# Tuning an antibody against CbiX

The starting design was an antibody Fv modelled against the cobalamin biosynthesis protein CbiX from unclassified Candidatus Omnitrophota, possibly just one domain of that protein.

Target: MKHFLVVSHGSRSPKTKQEMTALVAKLKEKVRSGQVSYAFLEIESPSIPQAVDNSVKEGAAEIVLVLNFLNPGRHVDEDVPRIVQEAQKKYPKVSFRITQPVGQHSKIVDLFLDMM

Starting design: VH: QVQLQQSDAELVKPGASVKISCKASGYTFTDYKIHWAKQKPEQGLEWIGYIEPVKGDTKYNEKFKGKATLTADKSSSTAYMQLNSLTSEDSAVYFCKRGRIDHWGQGTTLTVSS VL: DIQMTQSPASLSVSVGETVTITCRASENIEFVLAWYQQKQGKSPQLLVYAADQLEDGVPSRFSGSGSGTQYSLKINSLQSEDFGSYYCQHLKDLPLTFGGGTRLEIK

Structure prediction before any mutation:
Amino acid sequence: MKHFLVVSHGSRSPKTKQEMTALVAKLKEKVRSGQVSYAFLEIESPSIPQAVDNSVKEGAAEIVLVLNFLNPGRHVDEDVPRIVQEAQKKYPKVSFRITQPVGQHSKIVDLFLDMM
Amino acid sequence: QVQLQQSDAELVKPGASVKISCKASGYTFTDYKIHWAKQKPEQGLEWIGYIEPVKGDTKYNEKFKGKATLTADKSSSTAYMQLNSLTSEDSAVYFCKRGRIDHWGQGTTLTVSS
Amino acid sequence: DIQMTQSPASLSVSVGETVTITCRASENIEFVLAWYQQKQGKSPQLLVYAADQLEDGVPSRFSGSGSGTQYSLKINSLQSEDFGSYYCQHLKDLPLTFGGGTRLEIK
């Protein structure tokens, strides 16, 4: 079973979790197979380790971390990979993949143009 | 502290319906599916199905389609299972659980007796 | 549907012995399998998930192993509180079927 974890930084604002909940609901409507959940790097729950544990308990054999970030940086290049490395040690049989940040996707320019 | 509190034991007549409740606390109710299982001494454990509480989406074991109806009330953090057209084969302990394997309710004993 | 064949159905053993319970799946479930303990009159309690991951608070004398279609739960140095029923469950595909159970009784 494949699980997608949409990862955001987290914030003190309750709007951040509300926005992630709404995004995940829309993704669940469009994903053909697998499950979609969210996780936060900091501040809010579930944390990435908690979301990974929950996914494995739900029968995930493959976990894809979908990075809801605009830019590369310490979180993308160091923090998330480090957390996933520890998760891989805990779950050697689970396949982990980390996407590029959503801001690095080729369609991001089209999105900006639609907003302009 | 995650807790699933189920409704009390039921004694009912054949042909009736019953609605078992499962009140969740200690976590965000809408973050997890609620699964249901049936246990008879001779037949062991059977998975009934689940409900996703945000949209009310359900999946059923084919064996329980038409027998069980799963619902959820977000405002009270409560999941429900209704069992219809009861027969003696429905006499069992019924469990709700958070997710596929985690945190089980205490069980609700259903006795269908003529 | 994926069927789970659990053995033995019952086992009579003494405190301090080592016990192995097995589950065989009718098709490959990879490692997506859980083990539960159920005491008389209580709900099942998770022991092991993902075939070999021990749930927090479960004593280290319990261990799970296996892959593909064959899985085992091992209890080293059995304690008096370990008597009860044990069930496996696969989590590969719906329906999430259980093994038939193993009753573990004191000799």

With each chain numbered sequentially, the Fv sat around the end of a target helix carrying Asn54, Val56, Lys57 and Glu58. Heavy-chain Arg100 paired with target Glu58, and light-chain Glu55 with target Lys57. Other heavy-chain residues reached target Gln35 and Tyr38 in the strands, while the light chain covered the target loops around Ala61 and Lys93.

All structures and binding changes here were computed, and none was checked by experiment.

## 1. Heavy-chain Gly99 and light-chain Glu55

Heavy-chain Gly99 to Tyr, with light-chain Glu55 to Trp, badly underperformed the starting design in silico. No reliable pose emerged. The glycine had only grazed target Glu58, and the glutamate had formed a salt bridge with target Lys57. Added bulk or lost charge could be responsible.

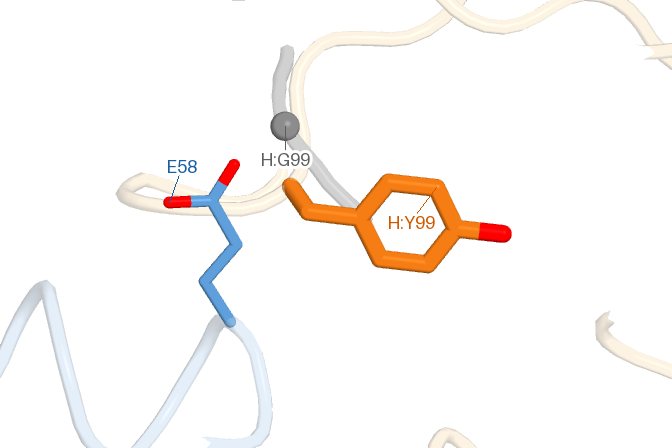
Heavy-chain Gly99 to Tyr near target Glu58, with the old side chain gray, the new one orange and target residues blue. Here and below, any dashes link polar atoms that lie close in one sampled model; the text follows the consensus of the predictions, so the two can differ.

## 2. Heavy-chain Ile101

Mutating heavy-chain Ile101 to Phe was expected to give a much weaker binder. Isoleucine had rested against target Lys57, and the variant could not be placed confidently. A rigid ring may have been too large there.

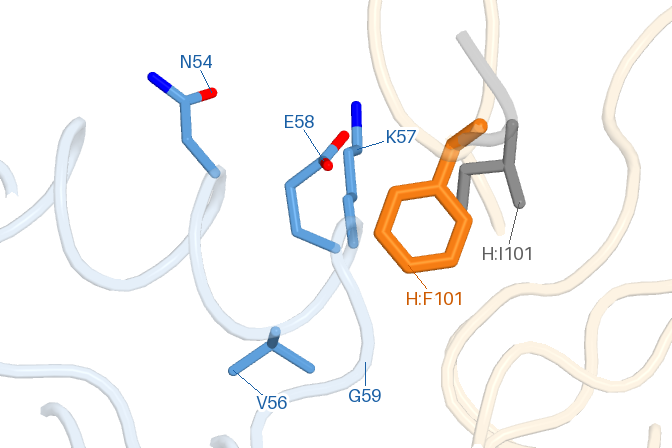
Heavy-chain Ile101 to Phe, overlaid on the parent pose beside target Asn54, Lys57 and Glu58.

## 3. Heavy-chain Ile101

Heavy-chain Ile101 to Gln also underperformed by a wide margin in silico, leaving no trustworthy pose. A neutral amide presumably offered target Lys57 neither isoleucine's greasy surface nor an opposite charge.

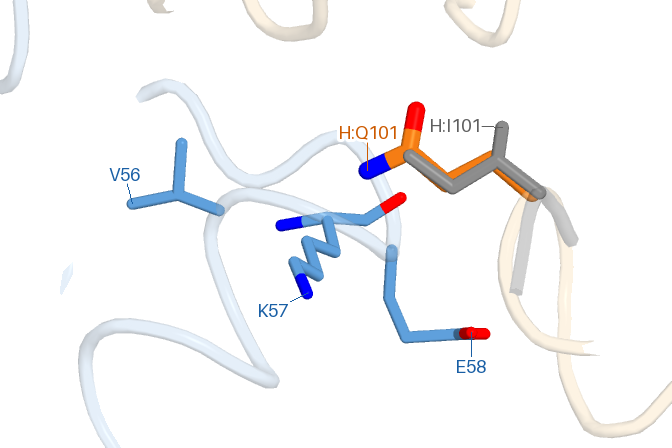
Heavy-chain Ile101 to Gln, overlaid on the parent pose near target Val56, Lys57 and Glu58.

## 4. Heavy-chain Arg100

Heavy-chain Arg100 to Met performed about level with the parent sequence in silico and was not kept. Methionine gave up the salt bridge to target Glu58 but retained packing and a backbone hydrogen bond there, and added contact with target Met1. Heavy-chain Glu52 also paired with target Lys28. Arginine's charge therefore looked dispensable.

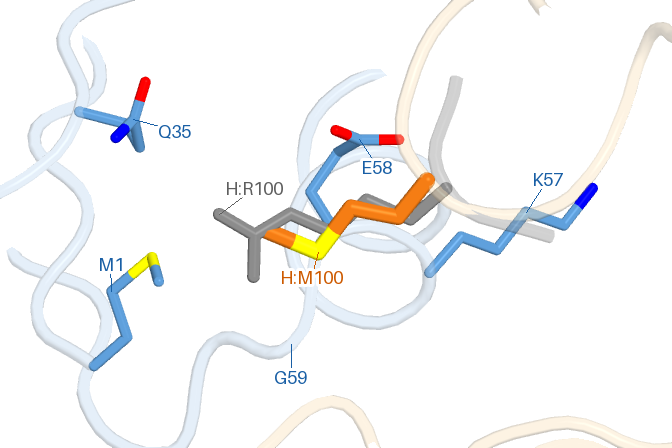
Heavy-chain Arg100 to Met among target Met1, Gln35 and Glu58.

## 5. Light-chain Glu30 and Gln53

Combining light-chain Glu30 to Leu and Gln53 to Trp gave what was expected to be a far weaker binder, with no dependable pose. The glutamate had hardly met target Ala61. The glutamine had hydrogen-bonded to the backbone of target Lys90 and leaned on target Tyr91, making it the likelier loss, though neither mutation was tested alone.

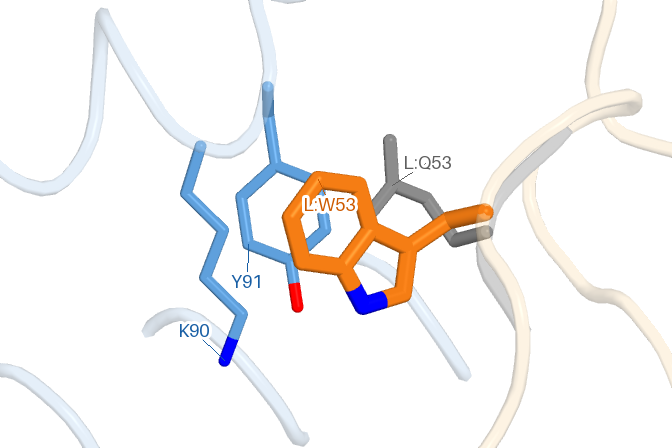
Light-chain Gln53 to Trp beside target Lys90 and Tyr91.

## 6. Heavy-chain Tyr32, light-chain Ala50 and Asp52

Heavy-chain Tyr32 to Arg, light-chain Ala50 to Gly and light-chain Asp52 to Thr together underperformed severely in silico. The tyrosine had hydrogen-bonded to target Asn54, the alanine had brushed target Val56, and the aspartate had paired with target Lys93. The new pose was uncertain, but a more positive binder may suit this lysine-rich surface poorly.

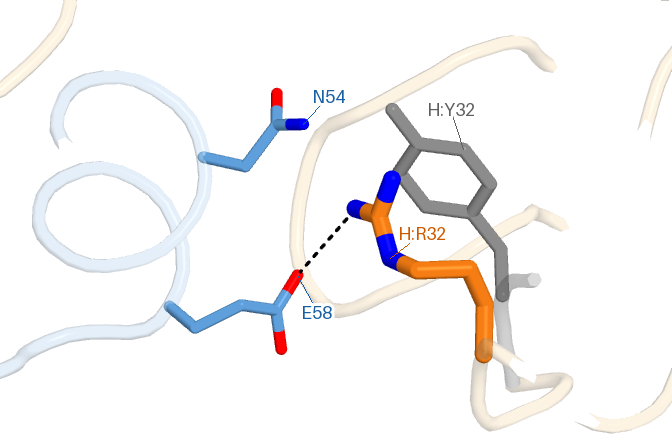
Heavy-chain Tyr32 to Arg near target Asn54 and Glu58.

## 7. Light-chain Tyr49

With light-chain Tyr49 to Thr, a much weaker binder was expected. This framework tyrosine had lain against target Val56, Lys57 and Tyr91, hydrogen-bonding to the last. The variant found no convincing pose, perhaps because small, polar threonine covered that nonpolar patch poorly.

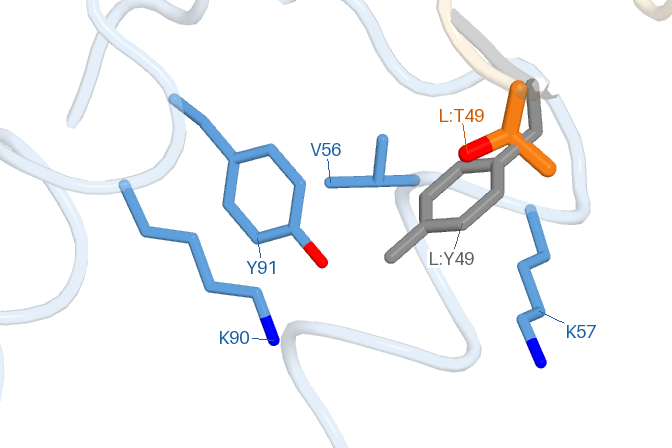
Light-chain Tyr49 to Thr, overlaid on the parent pose by target Val56, Lys57 and Tyr91.

## 8. Light-chain Phe31 and Tyr49

Light-chain Phe31 to Ser plus Tyr49 to Arg heavily underperformed in silico, and the complex could not be modelled reliably. Serine removed a ring that had covered target Ala61, Lys93 and Val94, while arginine put positive charge where tyrosine had met target Lys57. Either could have hurt.

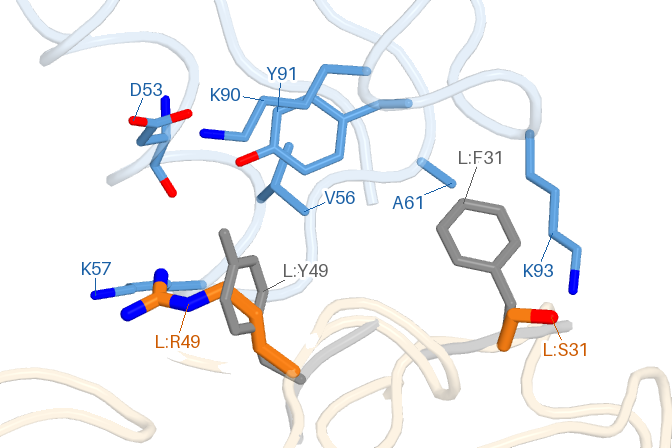
Light-chain Tyr49 to Arg and Phe31 to Ser, overlaid on the parent pose near target Lys57, Ala61, Tyr91 and Lys93.

## 9. Heavy-chain Asp31

Heavy-chain Asp31 to Tyr outperformed the starting design in silico and became the parent sequence. Aspartate had simply hydrogen-bonded to target Tyr38. Tyrosine packed against target Ser37, Tyr38 and Pro46 and bonded to the Tyr38 backbone, and heavy-chain Glu52 gained a salt bridge to target Lys28. The broader contact apparently outweighed hydrogen bonds lost to target Asn54 and Lys93.

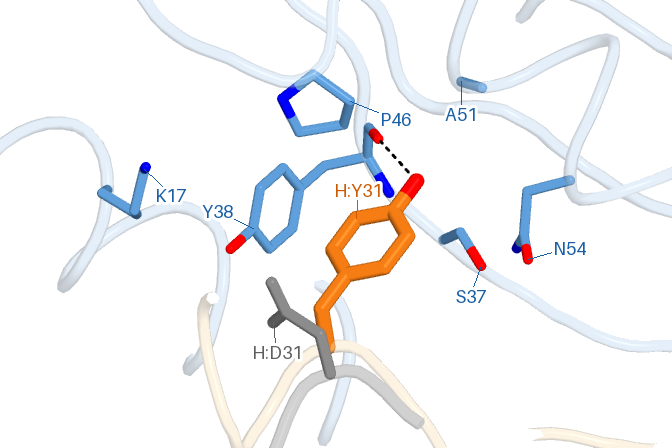
Heavy-chain Asp31 to Tyr beside target Ser37, Tyr38 and Pro46.

## 10. Heavy-chain Lys55 and Arg100

Heavy-chain Lys55 to Thr with Arg100 to Gly was expected to be a stronger binder, and both mutations were carried forward. Position 55 traded a salt bridge with target Glu29 for packing against target Ala25 and Lys28. Glycine shed arginine's side-chain contacts with target Met1 and Glu58 but kept the backbone hydrogen bond to Glu58.

Heavy-chain Glu52 and Val54 settled against target Lys28, and heavy-chain Tyr32 regained its bond to target Asn54. Shorter side chains may have allowed a closer fit, though the credit cannot be divided.

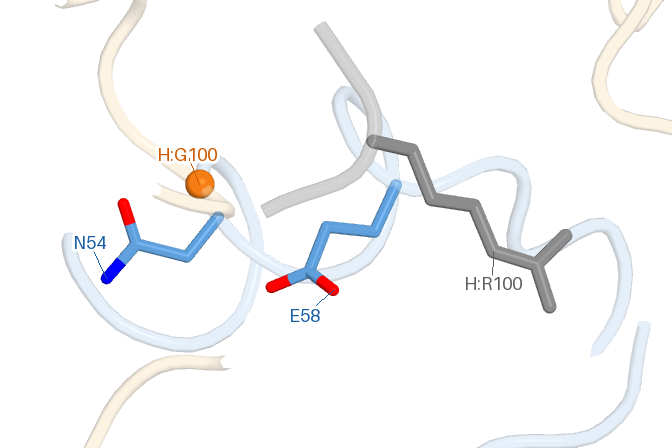
Heavy-chain Arg100 to Gly near target Asn54 and Glu58, with the old binder overlaid on the new pose.

## 11. Heavy-chain Ile101, light-chain Val32 and Tyr49

Heavy-chain Ile101 to Asp, light-chain Val32 to Leu and light-chain Tyr49 to Val jointly outperformed the parent sequence in silico and replaced it. Isoleucine had by then only skimmed target Asn54, whereas aspartate made a backbone hydrogen bond there and a salt bridge to target Lys57. Leucine extended its position's reach from target Gly59 to Ala61. Valine lost target Tyr91 but, being nonpolar, still suited target Val56 and the stem of Lys57.

Heavy-chain Tyr31 also shifted toward target Phe40 and Glu44, leaving target Pro46 to heavy-chain Tyr32. No single mutation could be credited.

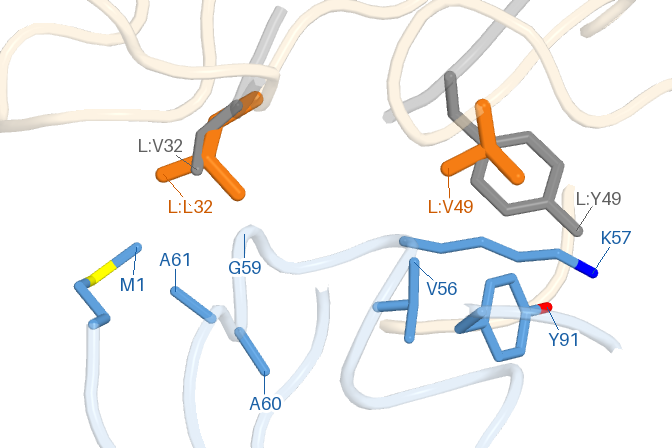
Light-chain Tyr49 to Val and Val32 to Leu facing target Val56, Lys57, Gly59 and Ala61.

## 12. Heavy-chain Tyr31 and light-chain Phe31

A far weaker binder was expected from heavy-chain Tyr31 to Leu with light-chain Phe31 to Val. Leucine touched target Thr21 and Tyr38 but lost Phe40 and the hydrogen bond to Glu44. Valine held target Lys93 but released Ala61 and Val94. Both side chains seemed too short to replace the rings.

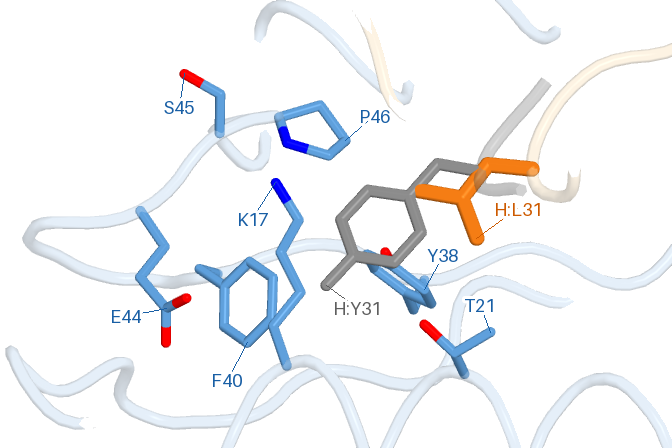
Heavy-chain Tyr31 to Leu near target Thr21, Tyr38, Phe40 and Glu44.

## 13. Heavy-chain Gly100

Heavy-chain Gly100 to Ser underperformed sharply in silico, with no credible pose. Glycine had bonded to target Glu58 through its backbone. Since arginine and methionine had fitted earlier, size alone was no explanation. The revised interface may have depended on glycine's flexibility, but the contacts did not settle this.

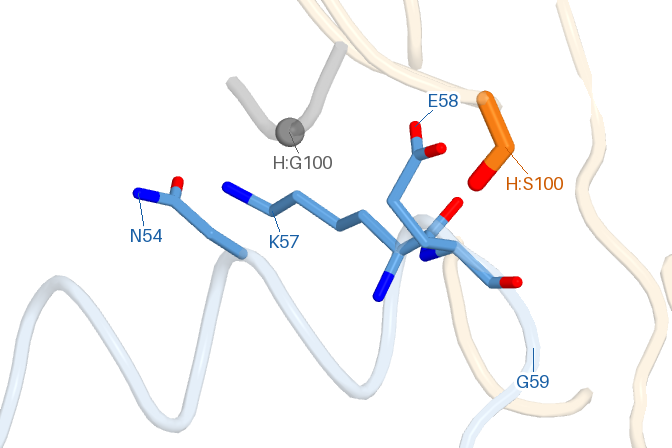
Heavy-chain Gly100 to Ser, overlaid on the parent pose by target Asn54, Lys57 and Glu58.

## 14. Heavy-chain Val54 and light-chain Val49

Heavy-chain Val54 to Gln paired with light-chain Val49 to Trp was expected to be a weaker binder. Glutamine touched target Ala25 instead of Lys28. Tryptophan kept target Val56 and Lys57, adding Asp53 and a hydrogen bond to Tyr91. However, heavy-chain Tyr31 slipped away from target Phe40 and Glu44, so local gains may have cost a better overall fit.

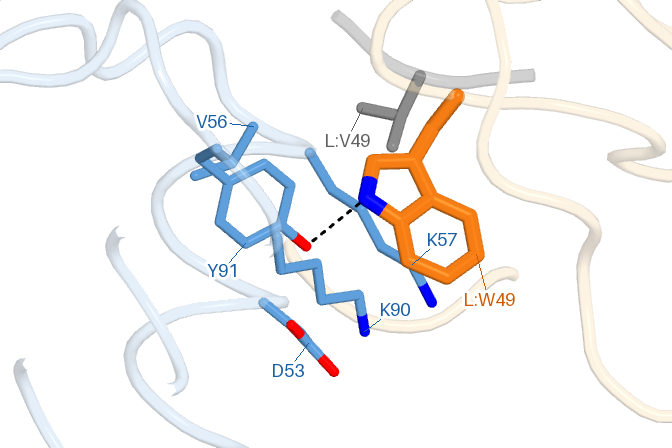
Light-chain Val49 to Trp among target Asp53, Val56, Lys57 and Tyr91.

## 15. Heavy-chain Tyr31 and light-chain Phe31

Heavy-chain Tyr31 to Leu, this time with light-chain Phe31 to Leu, greatly underperformed in silico. The heavy-chain leucine kept only target Tyr38, and the light-chain one only target Lys93. As in step 12, neighbouring residues also lost target Pro46 and Ala61, suggesting that hydrophobicity could not substitute for aromatic shape.

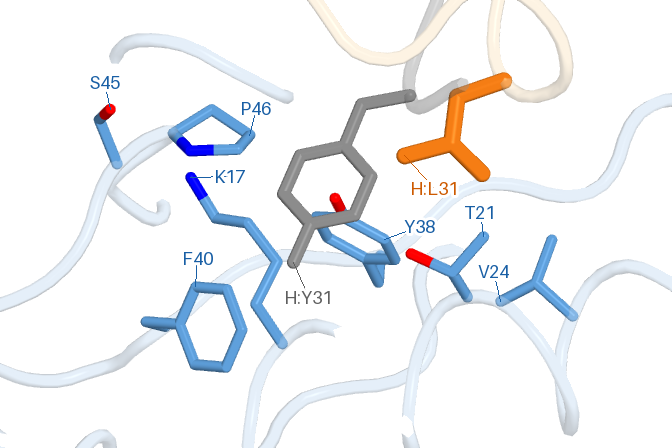
Heavy-chain Tyr31 to Leu beside target Tyr38, Phe40 and Pro46.

## 16. Heavy-chain Tyr31

Reverting heavy-chain Tyr31 to Asp was expected to yield a weaker binder. Aspartate packed against target Tyr38 and hydrogen-bonded to it, but did not reach Phe40 or Glu44. Together with step 9, this isolated the tyrosine's predicted benefit in different backgrounds.

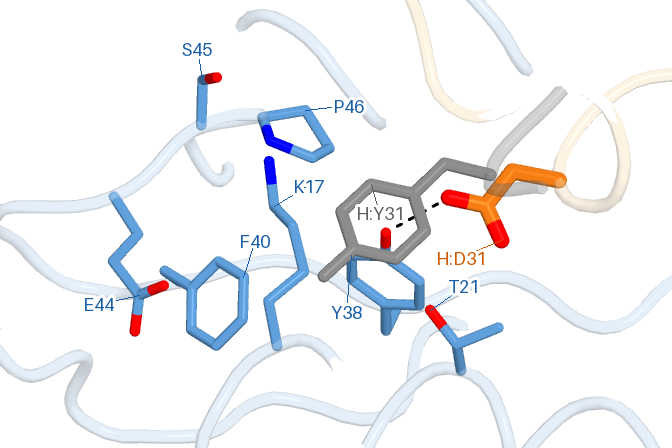
Heavy-chain Tyr31 to Asp near target Tyr38, Phe40 and Glu44.

## 17. Heavy-chain Tyr31 and Gly100, light-chain Phe31

Heavy-chain Tyr31 to Asn, heavy-chain Gly100 to Asp and light-chain Phe31 to Leu underperformed drastically in silico, and the pose was unresolved. The rings facing target Tyr38 and Val94 were gone, and the new aspartate may have been repelled by target Glu58. Their separate costs remained unknown.

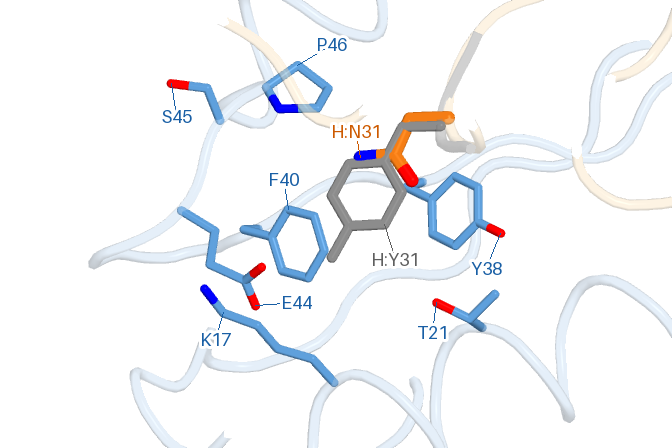
Heavy-chain Tyr31 to Asn, overlaid on the parent pose near target Tyr38, Phe40 and Glu44.

## The resulting design

The best design came from step 11. It carried heavy-chain Tyr31, Thr55, Gly100 and Asp101 with light-chain Leu32 and Val49. Its interface was modelled confidently, and it was expected to be a far stronger binder than the starting design.

Final design: VH: QVQLQQSDAELVKPGASVKISCKASGYTFTYYKIHWAKQKPEQGLEWIGYIEPVTGDTKYNEKFKGKATLTADKSSSTAYMQLNSLTSEDSAVYFCKRGGDDHWGQGTTLTVSS VL: DIQMTQSPASLSVSVGETVTITCRASENIEFLLAWYQQKQGKSPQLLVVAADQLEDGVPSRFSGSGSGTQYSLKINSLQSEDFGSYYCQHLKDLPLTFGGGTRLEIK

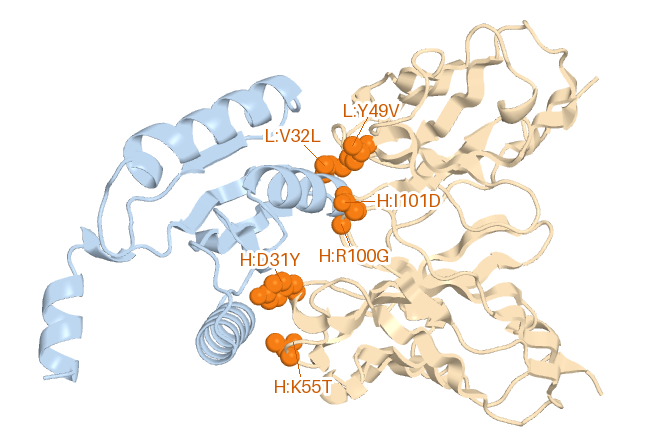
The final complex, with the target pale blue, the binder pale orange and side chains that differ from the start as orange spheres.

## What CbiX wants from a binder

The predictions favor an interface centred on target Lys57 and Glu58. Lys57 was met by acidic heavy-chain Asp101 and light-chain Glu55, with nonpolar light-chain Leu46 and Val49 alongside. Glu58 was held by heavy-chain Lys33, His35 and the backbone of Gly100.

On the flanks, they favor aromatic rings: heavy-chain Tyr31 against target Tyr38 and Phe40, bonding to Glu44, and light-chain Phe31 across target Ala61, Lys93 and Val94. Tyrosine's benefit was isolated, while phenylalanine was only ever replaced in combinations. Target Lys28 appeared to suit acidic heavy-chain Glu52 beside compact Val54 and Thr55, and light-chain Gln53 supplied a hydrogen bond to the backbone of target Lys90.

The predictions argue against shrinking those rings, placing Phe or Gln at heavy-chain 101, putting Thr or Arg at light-chain 49, or swapping heavy-chain Gly100 for Ser or Asp. They favor overall fit above any one extra contact.